The target is the PilZ domain of the flagellar brake protein YcgR from Thauera aminoaromatica.

Target sequence: QRREFYRLQVPLAHELSCLLKAEDLARKPVEVSARVIDIGAGGVAVVVPTGAAEFVIGGTLPACRLALPDGEPIELDLEVRNLNRQTQRNGTEQLRVGLRFAALPRAADTRIQRYIFK

Starting nanobody, numbered sequentially along its chain: QVQLQESGGGLVQPGGSLRLSCAASGFTSRNYIMSWVRQAPGEGREWVSYIFVLFGVDYYADSVKGRFTIARDNVKNTLYLLMDSLKSDDTAVYYCARTSQYVPNPKDLSYVDVWGQGTQVTVSS

A model of the two together, with the target as the first chain:
Amino acid sequence: QRREFYRLQVPLAHELSCLLKAEDLARKPVEVSARVIDIGAGGVAVVVPTGAAEFVIGGTLPACRLALPDGEPIELDLEVRNLNRQTQRNGTEQLRVGLRFAALPRAADTRIQRYIFK
Amino acid sequence: QVQLQESGGGLVQPGGSLRLSCAASGFTSRNYIMSWVRQAPGEGREWVSYIFVLFGVDYYADSVKGRFTIARDNVKNTLYLLMDSLKSDDTAVYYCARTSQYVPNPKDLSYVDVWGQGTQVTVSS
Repeated sequence: QRREFYRLQVPLAHELSCLLKAEDLARKPVEVSARVIDIGAGGVAVVVPTGAAEFVIGGTLPACRLALPDGEPIELDLEVRNLNRQTQRNGTEQLRVGLRFAALPRAADTRIQRYIFK
Repeated sequence: QVQLQESGGGLVQPGGSLRLSCAASGFTSRNYIMSWVRQAPGEGREWVSYIFVLFGVDYYADSVKGRFTIARDNVKNTLYLLMDSLKSDDTAVYYCARTSQYVPNPKDLSYVDVWGQGTQVTVSS
């Protein structure tokens, strides 16, 4: 399997999180903590509660933070690639957001690769 | 059992300082929002400050910006509120609160899942 296509599924017990700098429904800046459900060399997929923020495909979220288990959170820019609405077992709606890493620094890339491939 | 225990309240003169502490027990995960909330006599609870513990990112109500600082000691599992330049309007019971970090709005107190018992701060000459 080629490393750039591999996506690690993140178990709930790991609670991997990404802090997104987005906009709310009133177009005001908001920071939203999103649970990471998978991670690969090129990006993450996260879930947020429906209504916590608005996302636009192709939009850029600058200076977001990705928290890996080891070390300080990584500051990185993210680009919205896809959006899917989901309904959880309890009936709660959430939004799955596919995010691409933009211009990832080499040190950040190394930390992400080490987490994925342990 | 998850518990939050505040301490450090007291009587202080206007312009004075206090440090509140909130000892957390029954959980060690940093995947929460921790907040300070106050309730003045005869009023509802008012959000003061919160921190995304995992990220170290904090926010303040306009009424306390520049005067209050929220901080967390992850080793001691303790949340602090450093209060400077206290005014009579700051007189209140101060509560420590915990919320899931994945809530849509951390300022909305309906999302709080654990409350402390509160500590009284009185600013009086």

Every structure and every effect on binding described here comes from computation, not experiment.

## Mutant 1

The starting nanobody is the first template, and its mutations are Leu54 to Ala, Tyr102 to Phe and Pro104 to Tyr. Leu54, in CDR2, touches target Ala67. In CDR3, Tyr102 hydrogen-bonds to target Ser17 and lies along the target's Ser33–Arg35 strand, while Pro104 meets target Pro49 and Ala52. Is the mutant predicted to bind more or less avidly?

Apparently neither, so the template stays. Ala54 makes only faint contact, Phe102 keeps the strand contacts without the hydrogen bond, and Tyr104 adds target Gly51. Binder Arg30 gains hydrogen bonds to the backbone of target Leu68, Pro69 and Gly71, perhaps offsetting the losses.

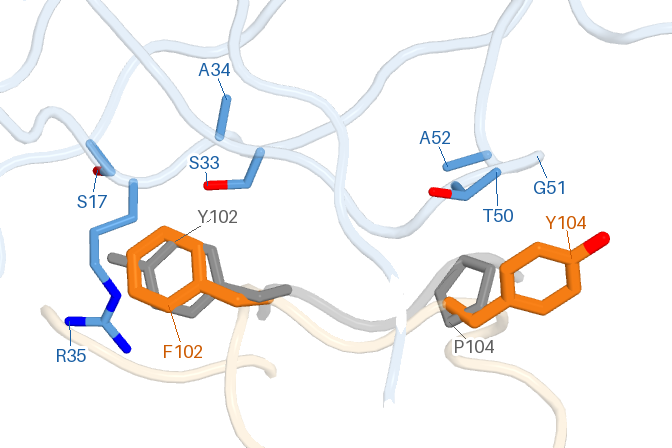
Tyr102 to Phe and Pro104 to Tyr, with old side chains gray, new ones orange and target residues, including Ser17, Arg35 and Ala52, blue. These views use one predicted model apiece and draw its polar contacts as dashes; a bond that most other predictions lack is treated as absent in the text.

## Mutant 2

Pro104 to Tyr now comes alone, beside target Pro49 and Ala52. Should this mutant bind less or more avidly than the template?

Far less avidly, by prediction. Tyr104 retains only target Ala52, and binder Val57 and Tyr59 lose packing against target Leu19 and Glu31, respectively. The larger ring may shift the binder, an effect that the accompanying mutations in mutant 1 seem to relieve.

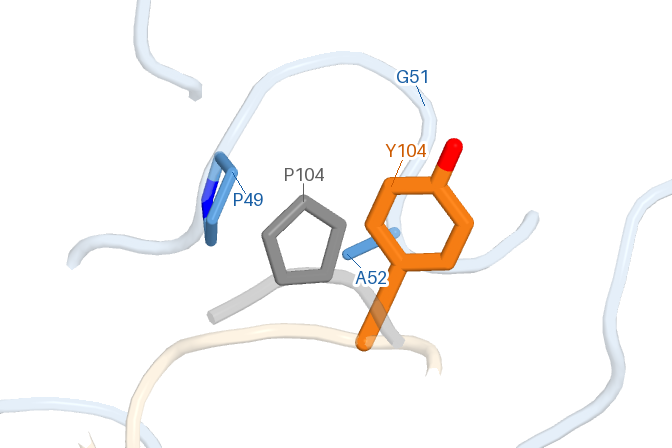
Pro104 to Tyr, with target Pro49, Gly51 and Ala52.

## Mutant 3

This mutant combines Asn31 to Lys and Phe55 to Asp. Asn31, in CDR1, hydrogen-bonds to target Glu15. Phe55, in CDR2, rests against target Ser17, Cys18, Leu19, Arg65, Ala67 and Pro73. Is predicted binding lower or higher?

Much lower, and the binder cannot be placed reliably. Putting a charge against a largely nonpolar patch is a plausible cause, though the lysine may contribute.

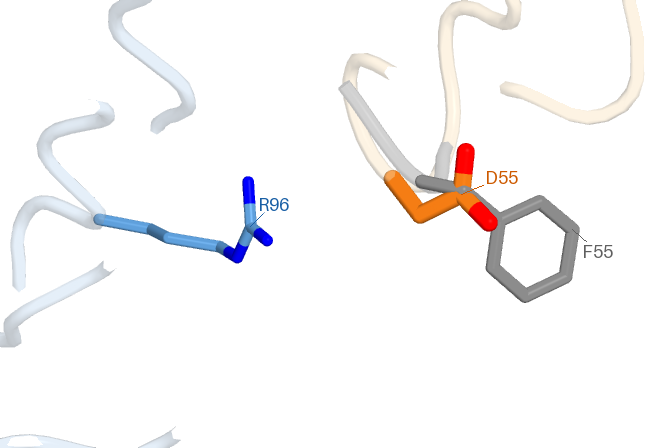
Phe55 to Asp near target Arg96, with the old binder laid onto the new pose.

## Mutant 4

Phe52 in CDR2 touches target Leu19 and Ser33, Leu54 touches target Ala67, and Gln101 in CDR3 hydrogen-bonds to target Ser17 and Ser33. Would you expect Phe52 to Ile, Leu54 to Gly and Gln101 to Pro to destabilise the complex?

No, predicted stability stays about the same, and the template is kept. Ile52 and Pro101 only graze the target, and Gly54 has no lasting contact. New hydrogen bonds may compensate, from binder Asn31 to target Ser17 and from binder Tyr59 to the backbone of target Glu31.

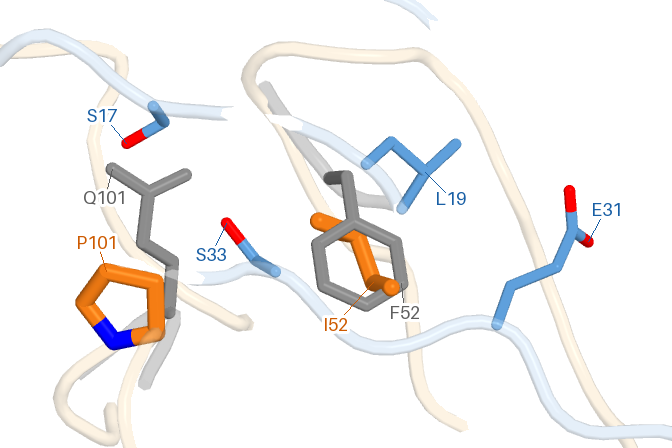
Phe52 to Ile and Gln101 to Pro, with target Ser17, Leu19, Glu31 and Ser33.

## Mutant 5

Gln101 to Asn, Tyr102 to Leu and Val103 to Ile alter CDR3. Gln101 and Tyr102 both engage target Ser17 and Ser33, while Val103 brushes target Pro49. Does the modelled binder hold on more or less avidly?

Far less avidly, it seems, with no dependable binding pose. Shortening the glutamine and removing the tyrosine hydroxyl may undo neighbouring hydrogen bonds together.

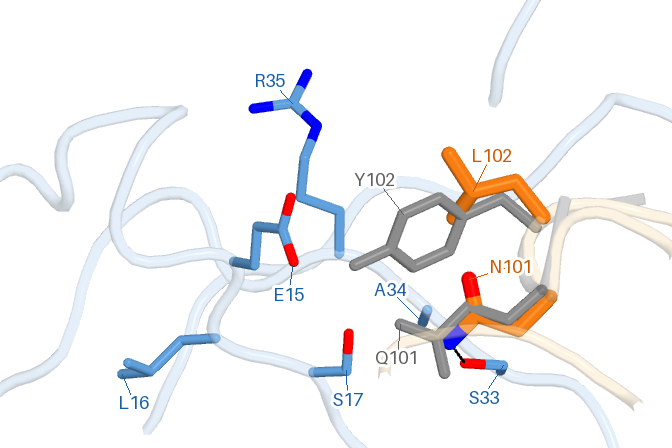
Tyr102 to Leu and Gln101 to Asn, with target Glu15–Ser17 and Ser33–Arg35.

## Mutant 6

Phe52 to Trp, Tyr102 to Trp and Val103 to Phe enlarge side chains facing target Leu19, Ser33–Arg35 and Pro49, respectively. Can you tell whether this mutant binds less or more avidly than the template?

Much less avidly, the prediction says, and no trustworthy arrangement emerges. The added bulk may keep the loops from seating, but no single mutation can be blamed.

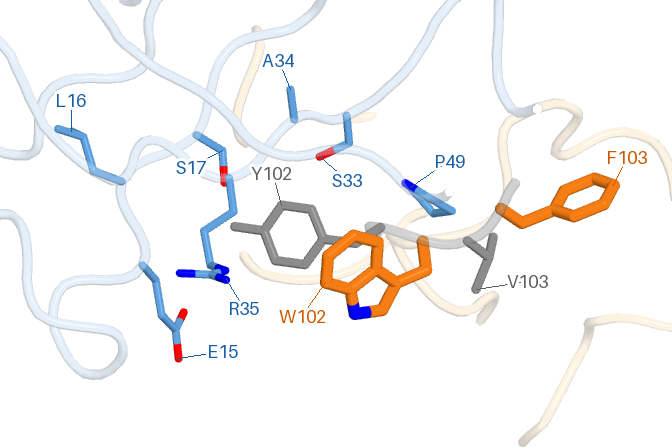
Tyr102 to Trp and Val103 to Phe, with target Ser17, Ser33–Arg35 and Pro49.

## Mutant 7

Phe52 lies against target Leu19 and Ser33, and Val57, also in CDR2, against target Leu19 and Arg65. Is computed binding lower or higher after Phe52 to His and Val57 to Ser?

Lower. His52 keeps only target Leu19, and Ser57 hydrogen-bonds to target Glu31 and Arg65. The hydrogen bond from binder Tyr59 moves from the side chain of target Glu31 to its backbone. A polar histidine may be a poor partner for the leucine.

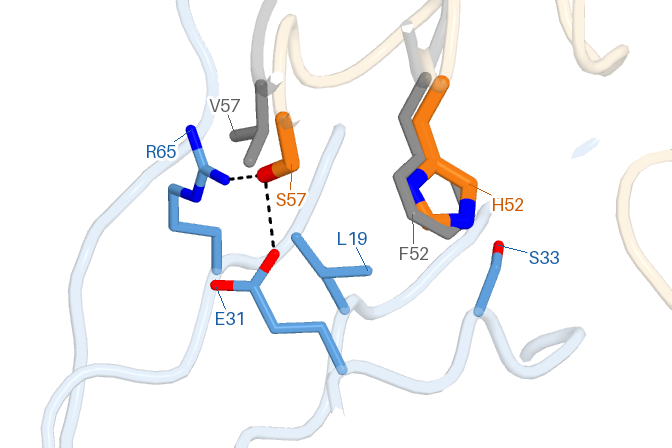
Val57 to Ser and Phe52 to His, with target Leu19, Glu31, Ser33 and Arg65.

## Mutant 8

Asn31 both touches and hydrogen-bonds to target Glu15. Would you expect Asn31 to Phe to destabilise the complex?

Yes, the modelled complex is greatly destabilised. Phe31 still touches the glutamate but cannot hydrogen-bond to it, and binder Phe52, Val57 and Tyr59 each lose some packing. This acidic spot probably prefers a small hydrogen-bond donor to a nonpolar ring.

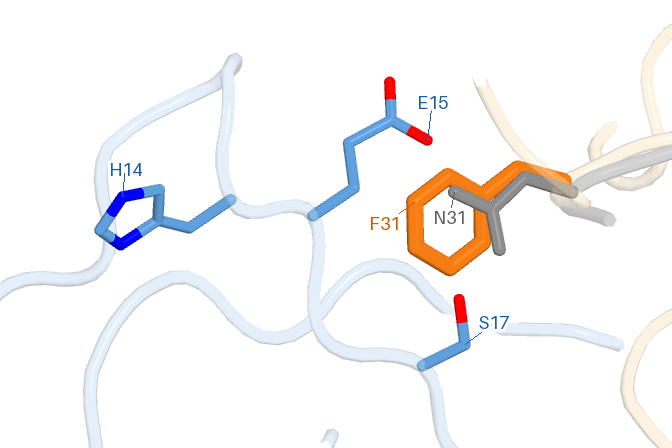
Asn31 to Phe, with target His14, Glu15 and Ser17.

## Mutant 9

Leu54 to Glu and Tyr102 to Glu replace residues that rest on target Ala67 and Ser33–Arg35, respectively. Is the binder expected to bind more or less avidly?

Far less avidly, and its position becomes uncertain. Despite the nearby target Arg35, stripping water from two carboxylates may cost more than the interface repays.

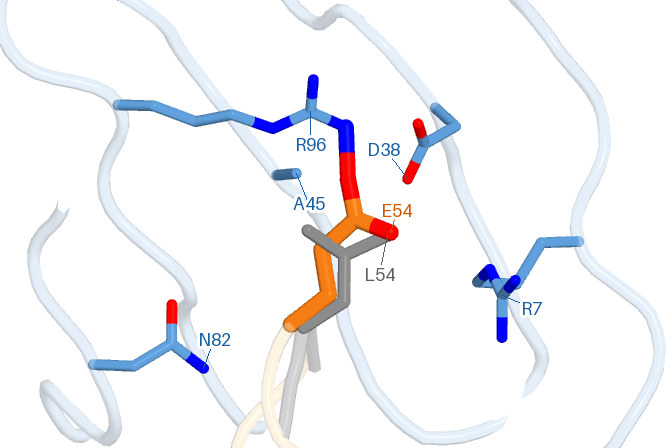
Leu54 to Glu near target Arg7, Asp38, Ala45, Asn82 and Arg96, with the old binder laid onto the new pose.

## Mutant 10

The mutations are Phe55 to Leu, Val57 to Trp and Tyr102 to Thr. Phe55 and Val57 share target Leu19 and Arg65, and Tyr102 covers target Ser33–Arg35. Should this mutant bind less or more avidly than the template?

Far less avidly in the model, which finds no convincing pose. Losing two well-packed rings could explain this, as could crowding by the tryptophan.

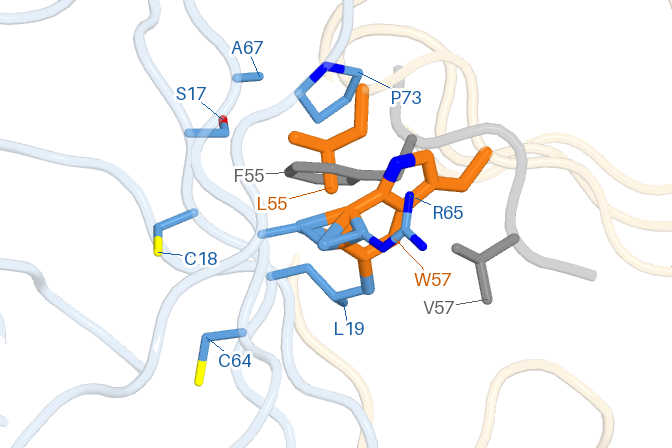
Phe55 to Leu and Val57 to Trp, with target Ser17–Leu19, Arg65, Ala67 and Pro73.

## Mutant 11

Gln101 and Tyr102 hydrogen-bond to target Ser17, and Pro104 sits against target Pro49 and Ala52. Is predicted binding lower or higher after Gln101 to His, Tyr102 to Ser and Pro104 to Trp?

Much lower, with the new contacts too uncertain to read. Serine probably leaves the target strand uncovered, and tryptophan may not fit where proline does.

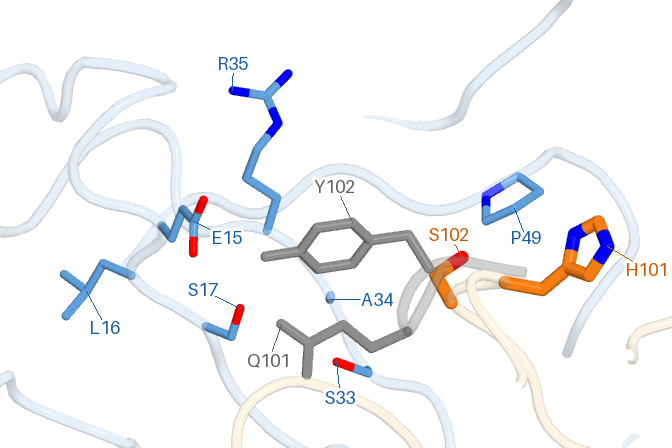
Tyr102 to Ser and Gln101 to His, with target Ser17, Ser33–Arg35 and Pro49.

## Mutant 12

Phe52 to Ile and Val57 to Ser change two residues that touch target Leu19, with Val57 also meeting target Arg65. Would you expect them to destabilise the complex?

No, the complex is predicted to be slightly stabilised, and this mutant becomes the template. Ile52 skims target Leu19, Glu31 and Ser33, Ser57 hydrogen-bonds to target Arg65, and binder Pro104 leaves target Ala52. Mutant 7 differs only in having His52, so isoleucine suits this setting better, perhaps because it is nonpolar beside the target's leucine.

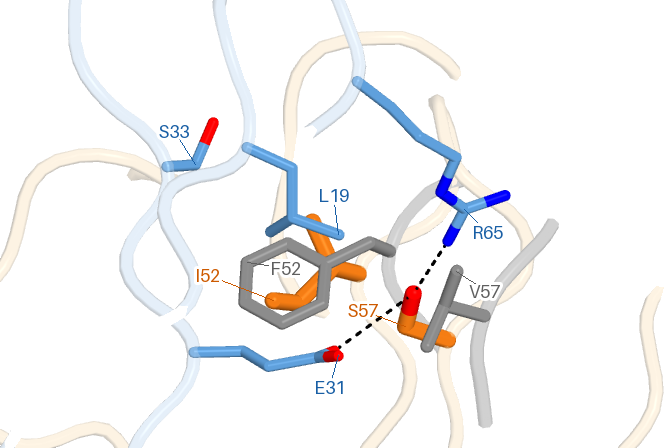
Val57 to Ser and Phe52 to Ile, with target Leu19, Glu31, Ser33 and Arg65.

## Mutant 13

Leu54 touches target Ala67, whereas Gly56 in CDR2 and Ser100 in CDR3 make no consistent contact. After Leu54 to Val, Gly56 to Asp and Ser100 to Pro, is the binder predicted to bind more or less avidly?

Slightly more avidly, and all three join the template. Val54 grazes target Ser17, Ala67 and Pro73, while Asp56 and Pro100 find no stable partner. Binder Gln101 loses packing against target Ser33. The contacts do not explain the gain, though proline might stiffen CDR3.

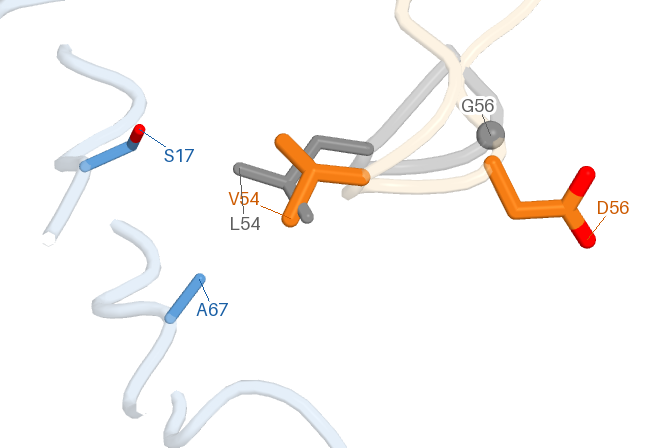
Leu54 to Val and Gly56 to Asp, with target Ser17 and Ala67.

## Mutant 14

Here the mutations are Val54 to Leu, Gln101 to Ser and Tyr102 to His. Val54 lightly meets target Ala67, while Gln101 and Tyr102 engage target Ser17 and Ser33. Can you tell whether this mutant binds less or more avidly than the template?

Less avidly, by prediction. Leu54 settles against target Ala67, and His102 hydrogen-bonds to target Ser17 and the backbone of target Arg35. However, Ser101 lacks the glutamine's hydrogen bonds, and binder Asn31 loses packing against target Glu15. These losses, or the smaller ring at 102, may outweigh the gains.

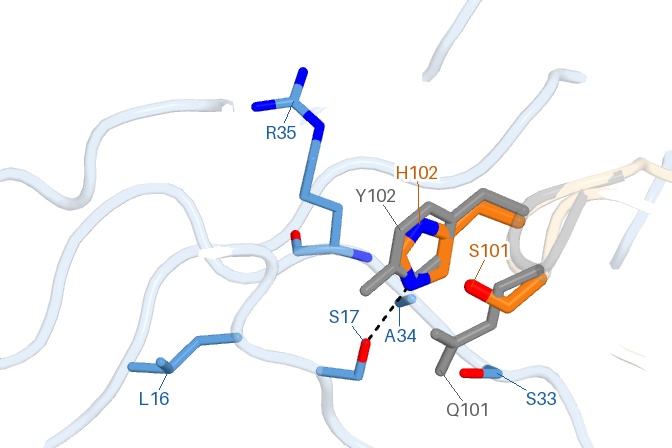
Tyr102 to His and Gln101 to Ser, with target Leu16, Ser17 and Ser33–Arg35.

## Mutant 15

Tyr102 hydrogen-bonds to target Ser17 and covers target Ser33–Arg35. Is computed binding lower or higher after Tyr102 to Leu alone?

Lower. Leu102 still covers the strand but loses target Ser17, and binder Ser57 loses its hydrogen bond to target Arg65. Since phenylalanine is tolerated in mutant 1, the flat ring may matter more than its hydroxyl.

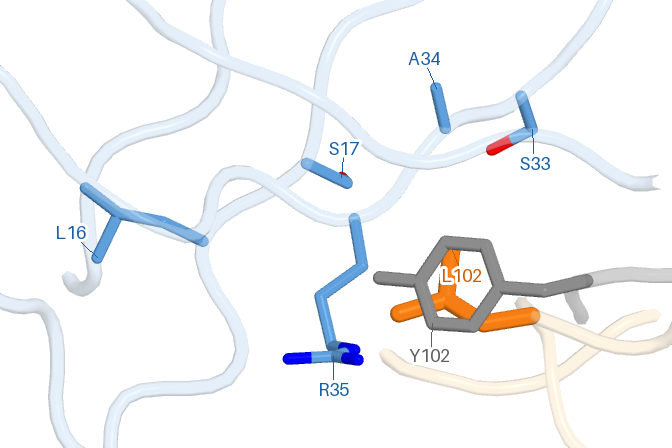
Tyr102 to Leu, with target Leu16, Ser17 and Ser33–Arg35.

## Mutant 16

Asp58 has no regular target contact, but lies in CDR2 between Ser57 and Tyr59, which hydrogen-bond to target Arg65 and Glu31, respectively. Would you expect Asp58 to Pro to destabilise the complex?

No, the modelled complex is stabilised, and Pro58 enters the template. It has no regular contact either, so the interface offers no direct explanation. Proline may restrain the backbone and hold its neighbours ready to bind.

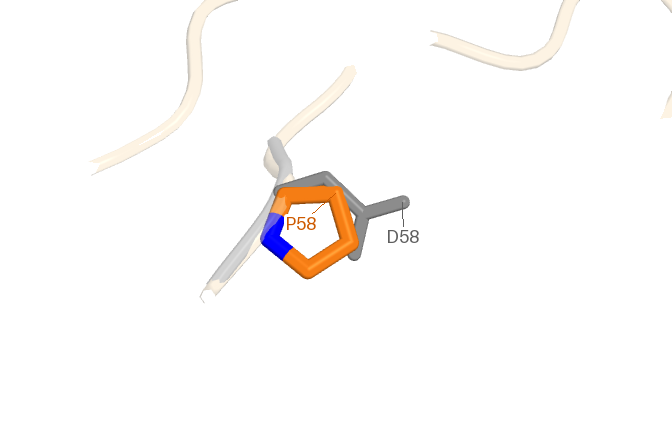
Asp58 to Pro, with no target residue near enough to be drawn.

## Mutant 17

Asn31 to Arg, Tyr102 to Val and Pro104 to Leu replace the partners of target Glu15, Ser33–Arg35 and Pro49, respectively. Is the binder expected to bind more or less avidly?

Far less avidly, it seems, and no reliable pose remains. Arginine could in principle pair with the glutamate, but its length, the missing aromatic ring or the larger residue at 104 may spoil the fit.

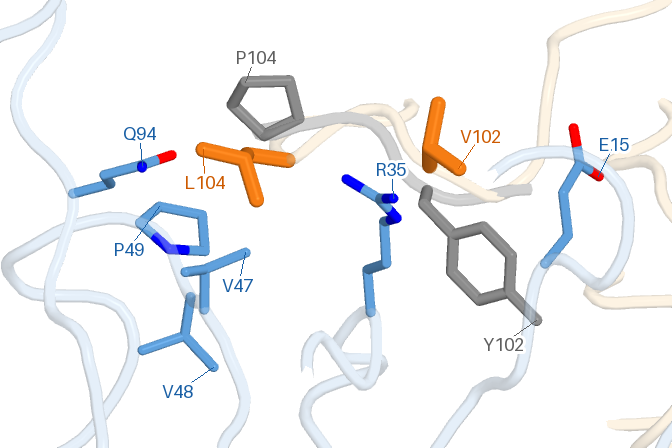
Tyr102 to Val and Pro104 to Leu near target Glu15, Arg35 and Pro49, with the old binder laid onto the new pose.

## Mutant 18

This mutant carries Arg30 to Asn, Gln101 to Pro and Lys107 to Ala. In the template, Arg30 of CDR1 hydrogen-bonds to the backbone of target Leu68, Gln101 bonds to target Ser17 and Ser33, and Lys107 of CDR3 has no lasting contact. Should the mutant bind less or more avidly?

About equally avidly in the prediction, so the template stands. None of the new residues holds the target, but binder Ser29 now hydrogen-bonds to target Glu15, and binder Asn31 to that residue's backbone and to target Ser17. As in mutant 4, CDR1 seems to cover for the missing glutamine.

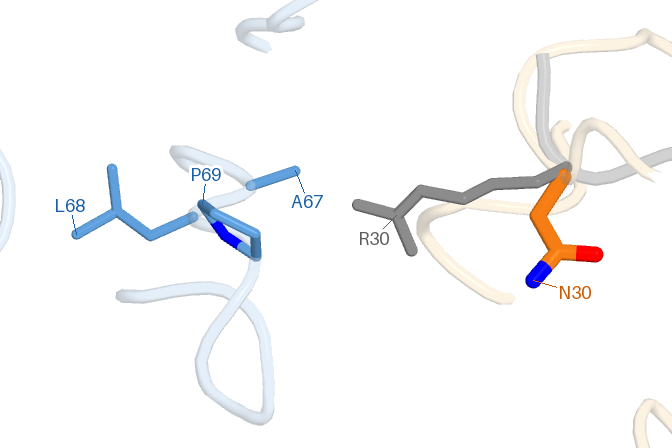
Arg30 to Asn, with target Ala67, Leu68 and Pro69.

## Mutant 19

Phe55 occupies the patch formed by target Ser17–Leu19, Arg65, Ala67 and Pro73. Is predicted binding lower or higher after Phe55 to Trp?

Much lower. Trp55 keeps those contacts, adds target Leu66 and hydrogen-bonds to target Ser33. Yet binder Arg30, Ser57 and Gln101 lose their hydrogen bonds to target Leu68, Arg65 and Ser17, respectively. The larger ring probably gains local contact at the expense of the surrounding fit.

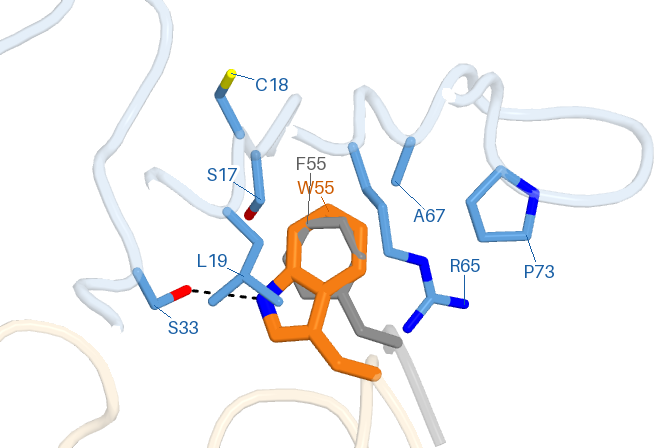
Phe55 to Trp, with target Ser17–Leu19, Ser33, Arg65, Ala67 and Pro73.

## What the target wants

The best design is mutant 16, predicted to bind far better than the starting nanobody. It carries Phe52 to Ile, Leu54 to Val, Gly56 to Asp, Val57 to Ser, Asp58 to Pro and Ser100 to Pro.

Final sequence: QVQLQESGGGLVQPGGSLRLSCAASGFTSRNYIMSWVRQAPGEGREWVSYIIVVFDSPYYADSVKGRFTIARDNVKNTLYLLMDSLKSDDTAVYYCARTPQYVPNPKDLSYVDVWGQGTQVTVSS

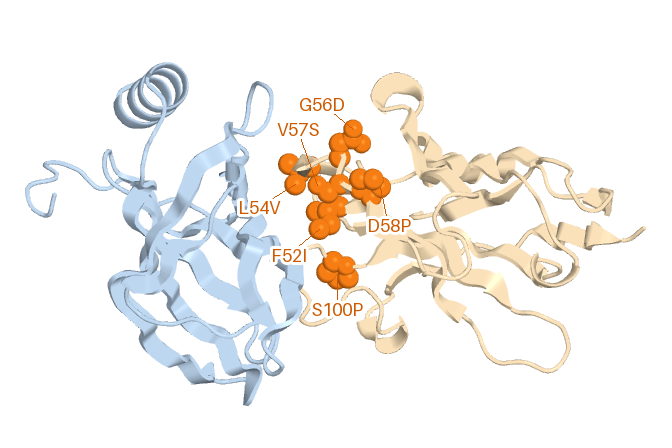
The whole final complex, with the target pale blue, the binder pale orange and side chains that differ from the start as orange spheres.

The predictions favor an interface carried by two binder rings: phenylalanine at 55, on the patch around target Leu19 and Ala67, and tyrosine, or possibly phenylalanine, at 102, along target Ser33–Arg35. Neutral hydrogen-bonding residues surround them, with Asn31 facing target Glu15, Ser57 facing target Arg65 and Tyr59 facing target Glu31. Binder Gln101 links target Ser17 and Ser33, though proline is tolerated there in mutants where CDR1 gains bonds.

They also favor isoleucine over histidine at binder position 52, a compact proline at 104, and proline at 58, which helps without direct contact. They argue against larger rings at 31 or 55, leucine at 102, and tyrosine introduced alone at 104. Charges at 31, 54, 55 or 102 and small residues at 102 also look best avoided, although that evidence comes only from combined mutations.